# Editing a minibinder against a PilZ domain protein

The target was a PilZ domain-containing protein from Nitrospirota.

Target sequence: MMRPRQSRRFAVQLPAVYAVGNDRHGATILNLSAQGCAVTAERLPAAAAYVSLEVVLLNDMPPVAVELAAVRWVADHRCGLEFIRMAPAMSSRLKAFVDLLESTP

Starting binder sequence: SKEEKKREVKRLVKKAVRILREKGVDPQMAVLLLNYGSMVSKGNLDDIPALEFAERAMRHLIKRLGDEELKRIFDRIIELVRELQ

In silico complex, binder last:
């Protein structure tokens, strides 16, 4: 797959939970950038919905919280999320992780 | 010298990753550490949050795995990176 000139998405397998109101659902992050991710889940949110998201970057460490993410597409067992609102500390932690992924040998 | 320290960090990271793979640790962690080693060896030391994130990951692995050789390697890496800053 050709990568655009925008921020890169990195293949990962990270545990996550998304929520719609009070309804929480397990998910797996399949790729990640500072601005969004693709997830898979047994139950996917509706297209054009808004969700909150928690992503576990490292086992046993506090998750990164995305207060608001927009569901931009839904296809089969996957959906794409755009991160809309994050606390600065959470955004910094996510960027740090993504920056480490971008450092190539 | 700084160049010697950068090379040593990269060497130690590769050694640590070999041990992690032998122990069956999540491949994502190995990739993260290899990229960290590349960042340091190239002198990309300005991203303090990324360096701190990797240090936390290494300390987490020390606690989780209880491996004395790995602890010595990670402690040395952390020390060297501090000296480079």
């Amino acid at each position: 797959m050709m990568r655009p000139r925008q921020s890169r998405r990195f293949a990962v397998q990270l545990p996550a939970v998304y929520a719609v109101g009070n309804d929480r659902h397990g998910a797996t992050i399949l790729n990640l950038s500072a601005q969004g991710c693709a997830v898979t889940a047994e139950r996917l949110p509706a297209a054009a919905a808004y969700v909150s998201l928690e992503v576990v970057l490292l086992n046993d460490m506090p998750p990164v919280a995305v207060e608001l993410a927009a569901v931009r597409w839904v296809a089969d067992h996957r959906c794409g999320l755009e991160f809309i609102r994050m606390a600065p500390a959470m955004s910094s932690r996510l960027k740090a992780f993504v920056d480490l992924l971008e450092s190539t040998p | 010298s700084k160049e010697e320290k950068k090379r040593e960090v990269k060497r130690l990271v590769k050694k640590a990753v070999r041990i992690l793979r032998e122990k069956g640790v999540d491949p994502q962690m190995a990739v993260l550490l290899l990229n960290y080693g590349s960042m340091v060896s190239k002198g990309n030391l300005d991203d303090i949050p990324a360096l701190e994130f990797a240090e936390r990951a290494m300390r987490h692995l020390i606690k989780r795995l209880g491996d004395e050789e790995l602890k010595r390697i990670f402690d040395r890496i952390i020390e060297l990176v501090r000296e480079l800053q």

All structures and changes in binding described here were predicted, not measured.

## Mutant 1: Lys42→Leu, Arg56→Val, Arg64→Leu

In the starting binder, Lys42 hydrogen-bonded to the backbone of target Thr104, Arg56 lay against target Met61, and Arg64 grazed target Asn59. Making all three hydrophobic ranked worse than the start. No reliable bound structure emerged, so the loss of polar side chains was only a possible cause.

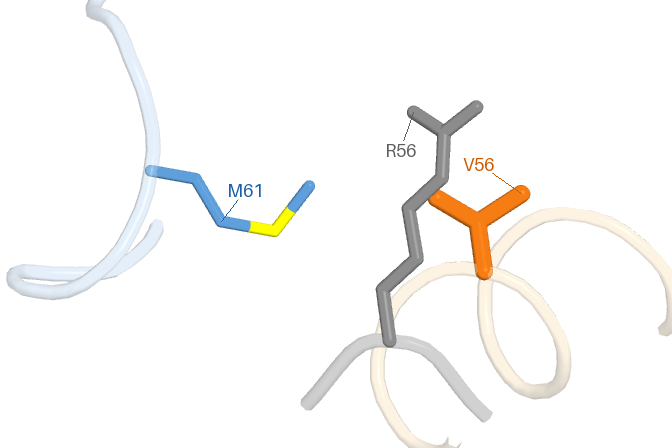
Arg56→Val near target Met61, with the old side chain gray, the new one orange and target residues blue. Only one of the repeated predictions is pictured each time, with dashes for its possible hydrogen bonds; some don't hold up in repeat predictions, and the text doesn't count them.

## Mutant 2: Met39→Leu

Met39, on the binder's second helix, rested on target Leu100 and Ser103. Leucine was expected to reduce affinity sharply. Its contacts were uncertain, but a branched side chain may fit poorly where flexible methionine could adapt.

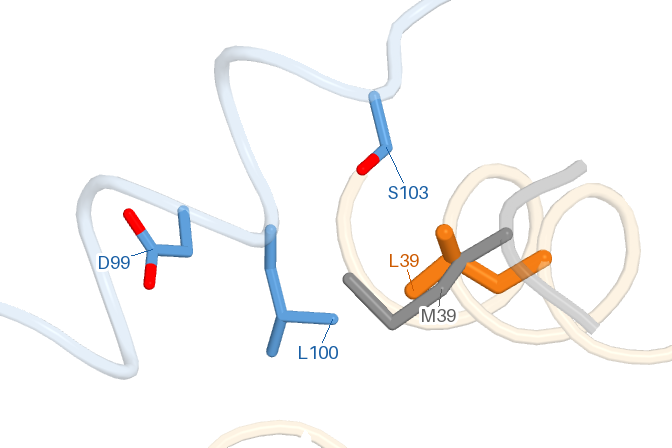
Met39→Leu with target Asp99, Leu100 and Ser103.

## Mutant 3: Ser38→Lys, Asp47→Leu, Phe53→Leu

Binder Ser38 hydrogen-bonded to the backbone of target Thr104, Asp47 adjoined target Asp99, and Phe53 nestled among target Leu57, Leu58, Phe97 and Leu100. The mutant ranked far worse than the start. It could not be placed with confidence; shrinking Phe53 may have underfilled a hydrophobic patch, though any of the edits could have contributed.

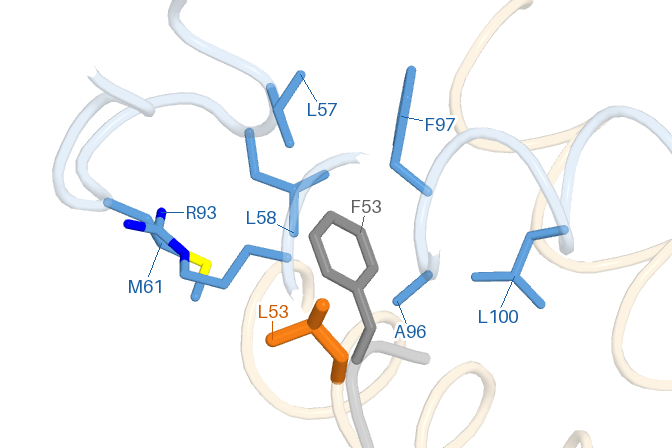
Phe53→Leu overlaid on the earlier design's pose, among target Leu57, Leu58, Phe97 and Leu100.

## Mutant 4: Asn35→Leu

From binder helix 2, Asn35 hydrogen-bonded to the target backbone at Leu100 and Leu101 and touched target Ser103. With leucine there, the design ranked far worse. The binding geometry was unresolved, but a larger nonpolar group plausibly suited this polar backbone poorly.

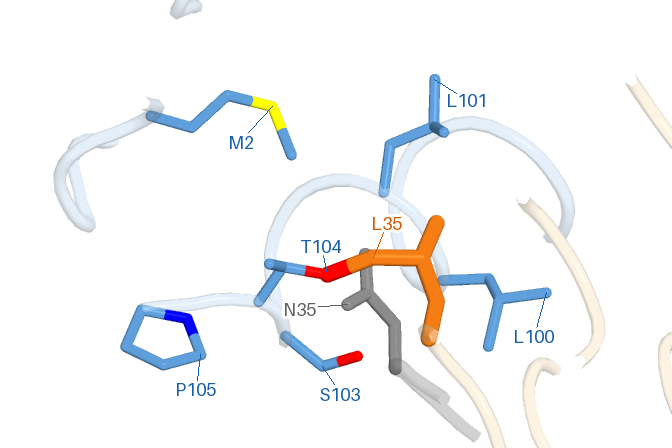
Asn35→Leu beside target Leu100, Leu101 and Ser103.

## Mutant 5: Gln28→Val, Leu32→Met, Ala57→Val

Binder Leu32 pressed against target Phe97 and Leu100, while Gln28 only skimmed the target around Val12 and Ala57 brushed target Leu58. Together the edits were expected to reduce affinity greatly. Without a dependable model of the complex, no single edit could be blamed.

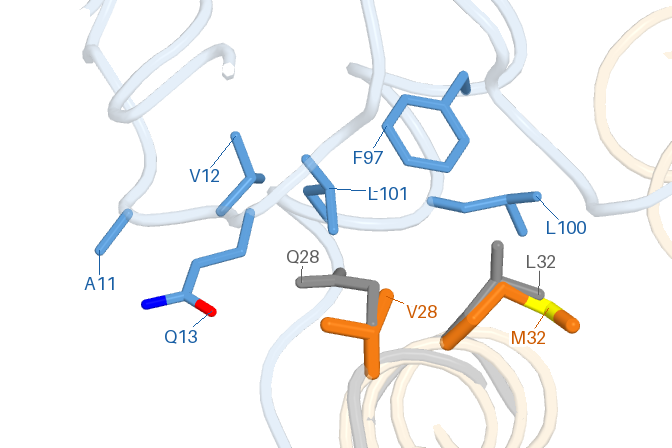
Gln28→Val and Leu32→Met superimposed on the earlier design's pose, near target Val12, Phe97 and Leu100.

## Mutant 6: Leu32→Gln

This edit changed binder Leu32 alone, where helix 2 met target Phe97 and Leu100. It ranked far worse than the start. Glutamine's placement was uncertain, but burying an amide against hydrophobic residues would probably cost hydrogen bonds to water without replacing them.

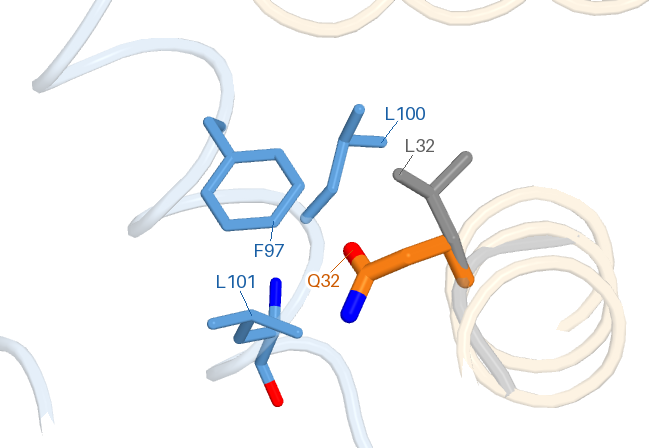
Leu32→Gln laid onto the earlier design's pose, with target Phe97, Leu100 and Leu101.

## Mutant 7: Asn35→Arg

Arginine replaced binder Asn35, the hydrogen-bond partner of the target backbone at Leu100 and Leu101. The result ranked worse, and no trustworthy arrangement was found. Since both leucine and arginine lowered the ranking, space here may have been limited.

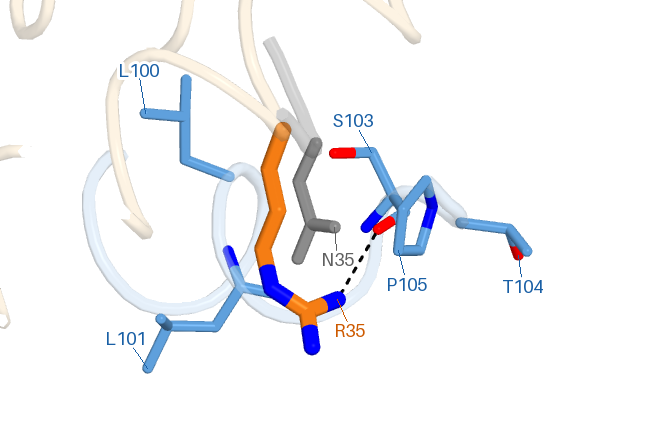
Asn35→Arg near target Leu100, Leu101, Ser103 and Thr104.

## Mutant 8: Asp47→Tyr

Asp47, in a binder loop, sat against another negative charge, target Asp99. Tyrosine was expected to reduce affinity substantially. Its contacts could not be established, but the cost of accommodating a large ring may have outweighed any relief from repulsion.

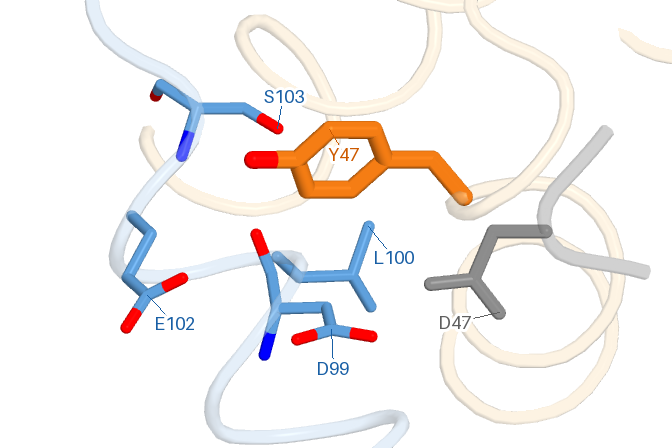
Asp47→Tyr overlaid on the earlier design's pose, beside target Asp99, Glu102 and Ser103.

## Mutant 9: Tyr36→Val

Tyr36 on binder helix 2 leaned on target Leu100. The valine mutant ranked worse. No convincing complex was obtained, although valine's short reach and its branching next to the backbone, which helices disfavor, were possible causes.

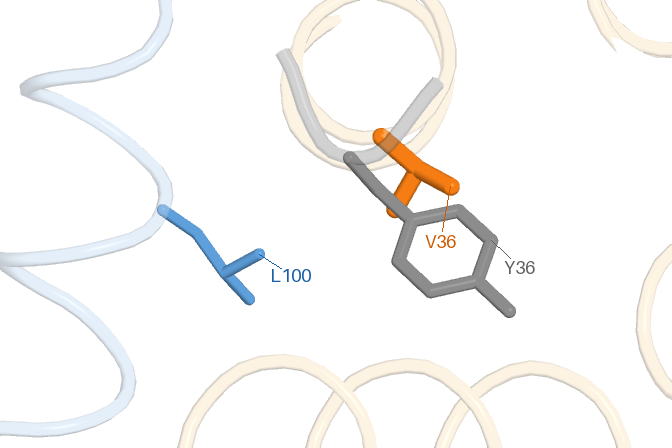
Tyr36→Val next to target Leu100.

## Mutant 10: Gln28→Phe, Arg56→Tyr, Ala57→Val

Binder Arg56 contacted target Met61, whereas Gln28 and Ala57 scarcely reached the target. The combination ranked worse than the start, which remained the best design so far. Its bound position was too uncertain to explain why.

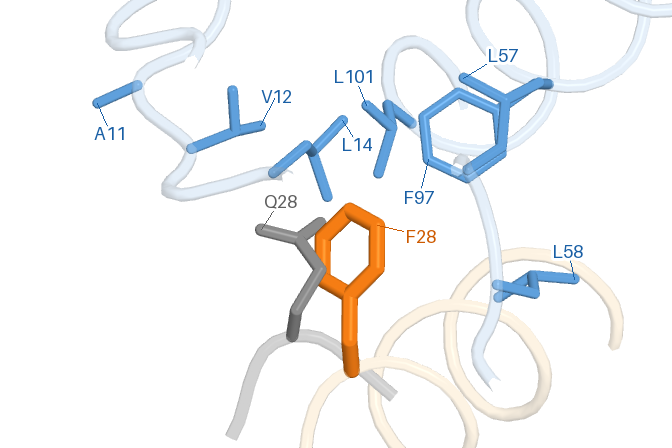
Gln28→Phe among target Ala11, Val12, Leu14 and Phe97.

## Mutant 11: Val31→Arg

Val31 on binder helix 2 had no consistent contact with the target. Arginine was expected to enhance affinity greatly, and the edit was carried forward. Arg31 hydrogen-bonded to the backbone of target Ala11 and lay along target Leu101, although binder His60 lost its bond to the backbone of target Asn59. Arginine's length probably let its hydrocarbon stem and polar tip engage surfaces beyond valine's reach.

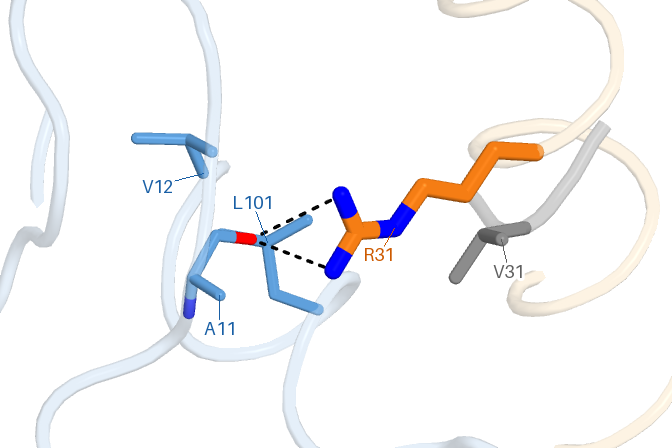
Val31→Arg with target Ala11, Val12 and Leu101.

## Mutant 12: Tyr36→Ile

In the Arg31 design, binder Tyr36 only grazed target Leu100. Isoleucine ranked far worse than that design. It kept a similarly faint contact, but binder Met39 no longer rested on target Leu100. Both isoleucine and valine branch at the beta carbon, so tyrosine may have better supported the helix and neighboring side chains.

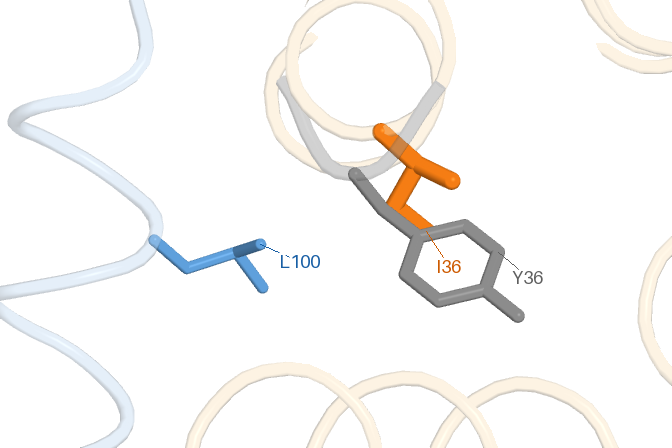
Tyr36→Ile beside target Leu100.

## Mutant 13: Met29→Tyr, Leu32→Val, Arg56→Glu

In the best design so far, Met29 touched target Leu58, Leu32 met target Leu58, Phe97 and Leu100, and Arg56 on helix 3 had no stable partner. This mutant ranked far better, and all three edits were kept.

Binder Tyr29 covered target Leu58 and Met61 and hydrogen-bonded to the backbone of target Asn59, while Val32 still met target Leu58 and Phe97. Binder Glu56 touched target Met61 and formed a salt bridge with target Arg93. Elsewhere, binder Phe53 traded target Ala96 for Arg93, and binder Arg64 gained a hydrogen bond to target Asn59. Broader packing and complementary charge probably helped, but the contributions could not be separated.

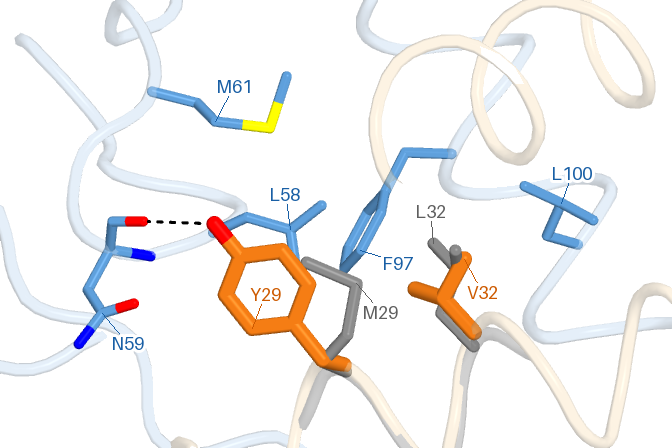
Leu32→Val and Met29→Tyr with target Leu58, Asn59, Met61 and Phe97.

## Mutant 14: Val32→Ala

Binder Val32 sat against target Leu58 and Phe97. Alanine left predicted affinity essentially unchanged, and valine stayed. Ala32 merely brushed target Leu100, but binder Asn35 gained a bond to the backbone of target Leu101 and binder Ala57 reached target Met61. These adjustments may have compensated for the smaller side chain.

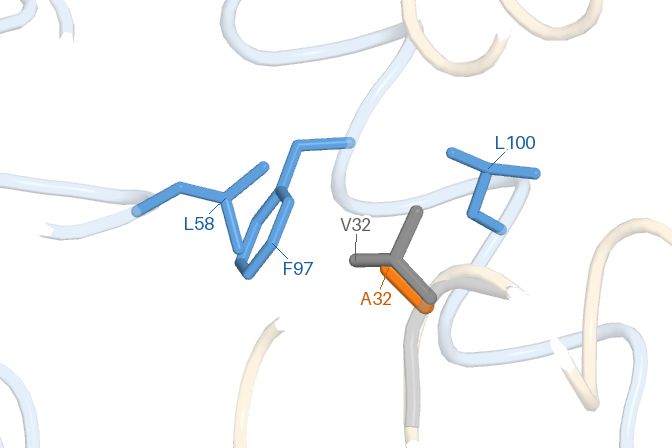
Val32→Ala near target Leu58, Phe97 and Leu100.

## Mutant 15: Asp26→Lys, Tyr29→Leu, Phe53→Ile

Binder loop residue Asp26 touched target Asn59, Tyr29 engaged target Leu58, Asn59 and Met61, and Phe53 spanned target Leu57, Leu58, Arg93, Phe97 and Leu100. The edits were expected to reduce affinity markedly.

Binder Lys26 just grazed target Gln13, Leu29 kept only target Leu58, and Ile53 kept only target Arg93. Hydrogen bonds along binder helix 2 also rearranged, with Arg31 leaving target Ala11. Losing both aromatic rings plausibly loosened the hydrophobic center, though none of these edits was tested alone.

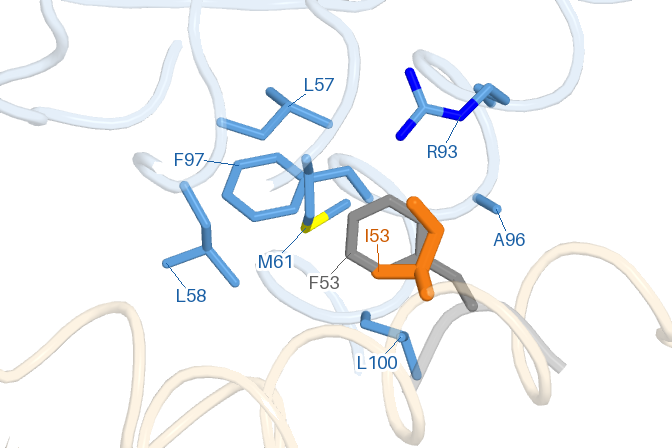
Phe53→Ile among target Leu57, Leu58, Arg93, Phe97 and Leu100.

## Mutant 16: Ala50→Val

Ala50 on binder helix 3 tucked against target Ala96 and Leu100. Valine ranked far worse than the best design so far. It kept both contacts, but despite some new packing elsewhere, binder Arg31, Ser38 and Lys42 lost hydrogen bonds to the target backbone. The extra bulk may have acted as a wedge, shifting helix 2 relative to the target.

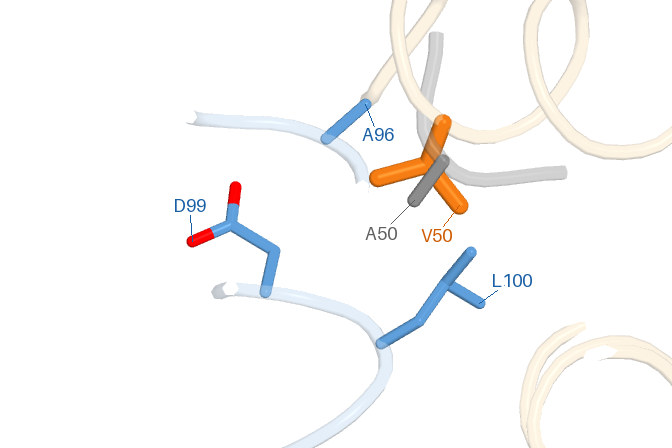
Ala50→Val with target Ala96, Asp99 and Leu100.

## Mutant 17: Asp47→Asn

Binder Asp47 still faced the like charge of target Asp99. Its neutral counterpart ranked about the same and was not adopted. Asn47 hydrogen-bonded to target Asp99, while binder Asn35 lost its packing against target Ser103. The repulsion may have been minor, or its relief offset by that loss.

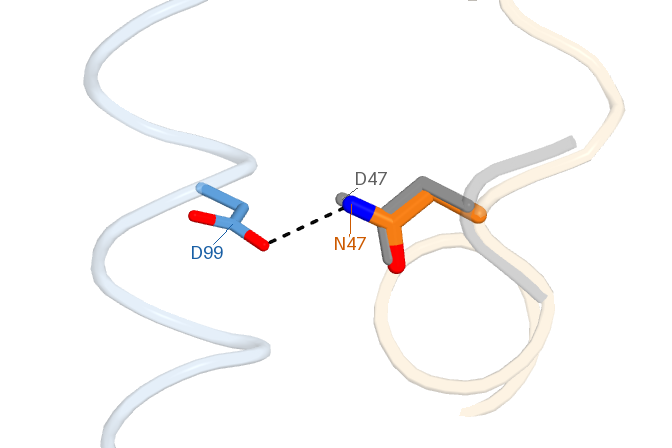
Asp47→Asn facing target Asp99.

## Mutant 18: Asn35→Gly

Binder Asn35 hydrogen-bonded to the backbone of target Leu100 and rested against target Leu100 and Ser103. Removing its side chain was expected to enhance affinity, and the edit was retained.

Gly35 made only glancing contacts, but binder Asp26 bonded to the backbone of target Asn59, the backbone of binder Arg31 bonded to target Thr104, and binder Met39 reached target Asp99. In exchange, binder Gln28 lost its packing with target Leu58, and binder Lys42 its bond to target Thr104. Glycine probably gave the target's C-terminal end room to settle, consistent with the poorer rankings of leucine and arginine.

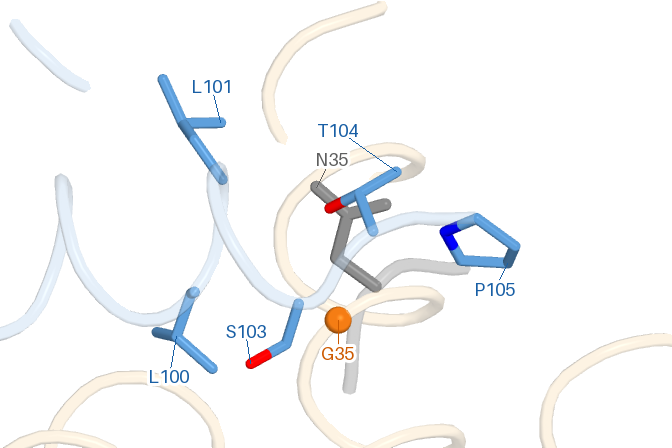
Asn35→Gly beside target Leu100, Ser103 and Thr104.

## What this target wants from a binder

The best design overall carried Met29→Tyr, Val31→Arg, Leu32→Val, Asn35→Gly and Arg56→Glu. It ranked far better than the start, with a confidently predicted interface.

Final binder sequence: SKEEKKREVKRLVKKAVRILREKGVDPQYARVLLGYGSMVSKGNLDDIPALEFAEEAMRHLIKRLGDEELKRIFDRIIELVRELQ

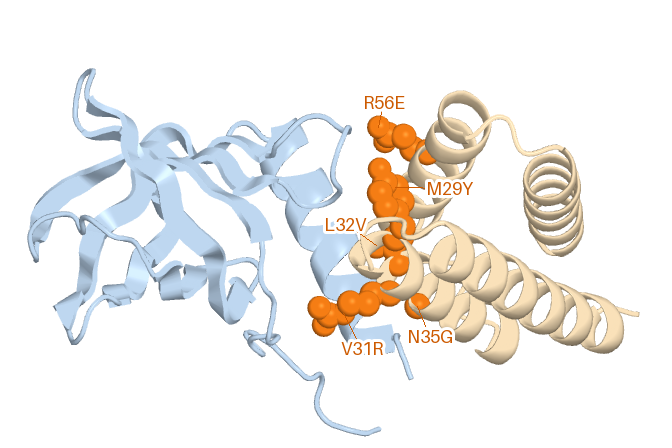
The final complex, with the target pale blue, the binder pale orange and side chains that differ from the start as orange spheres.

The predictions favored hydrophobic cover for target Leu58, Phe97 and Leu100, supplied by aromatic rings at binder positions 29 and 53, a small nonpolar residue at 32, methionine at 39 and alanine at 50. Around that center, they favored binder Arg31 reaching the backbone of target Ala11, an acid at 56 opposite target Arg93, and glycine at 35. Support for the choices at 29, 53 and 56 came only from combined edits. Binder Asp26, Ser38 and Arg64 completed the modelled polar rim, with Arg64 forming a salt bridge to target Asp60.

On the binder, the predictions disfavored added bulk at 35 and 50, polar glutamine at 32, leucine at 39, and beta-branched replacements for Tyr36. Position 47 accepted aspartate or asparagine about equally, but a large tyrosine ring there was expected to reduce affinity sharply.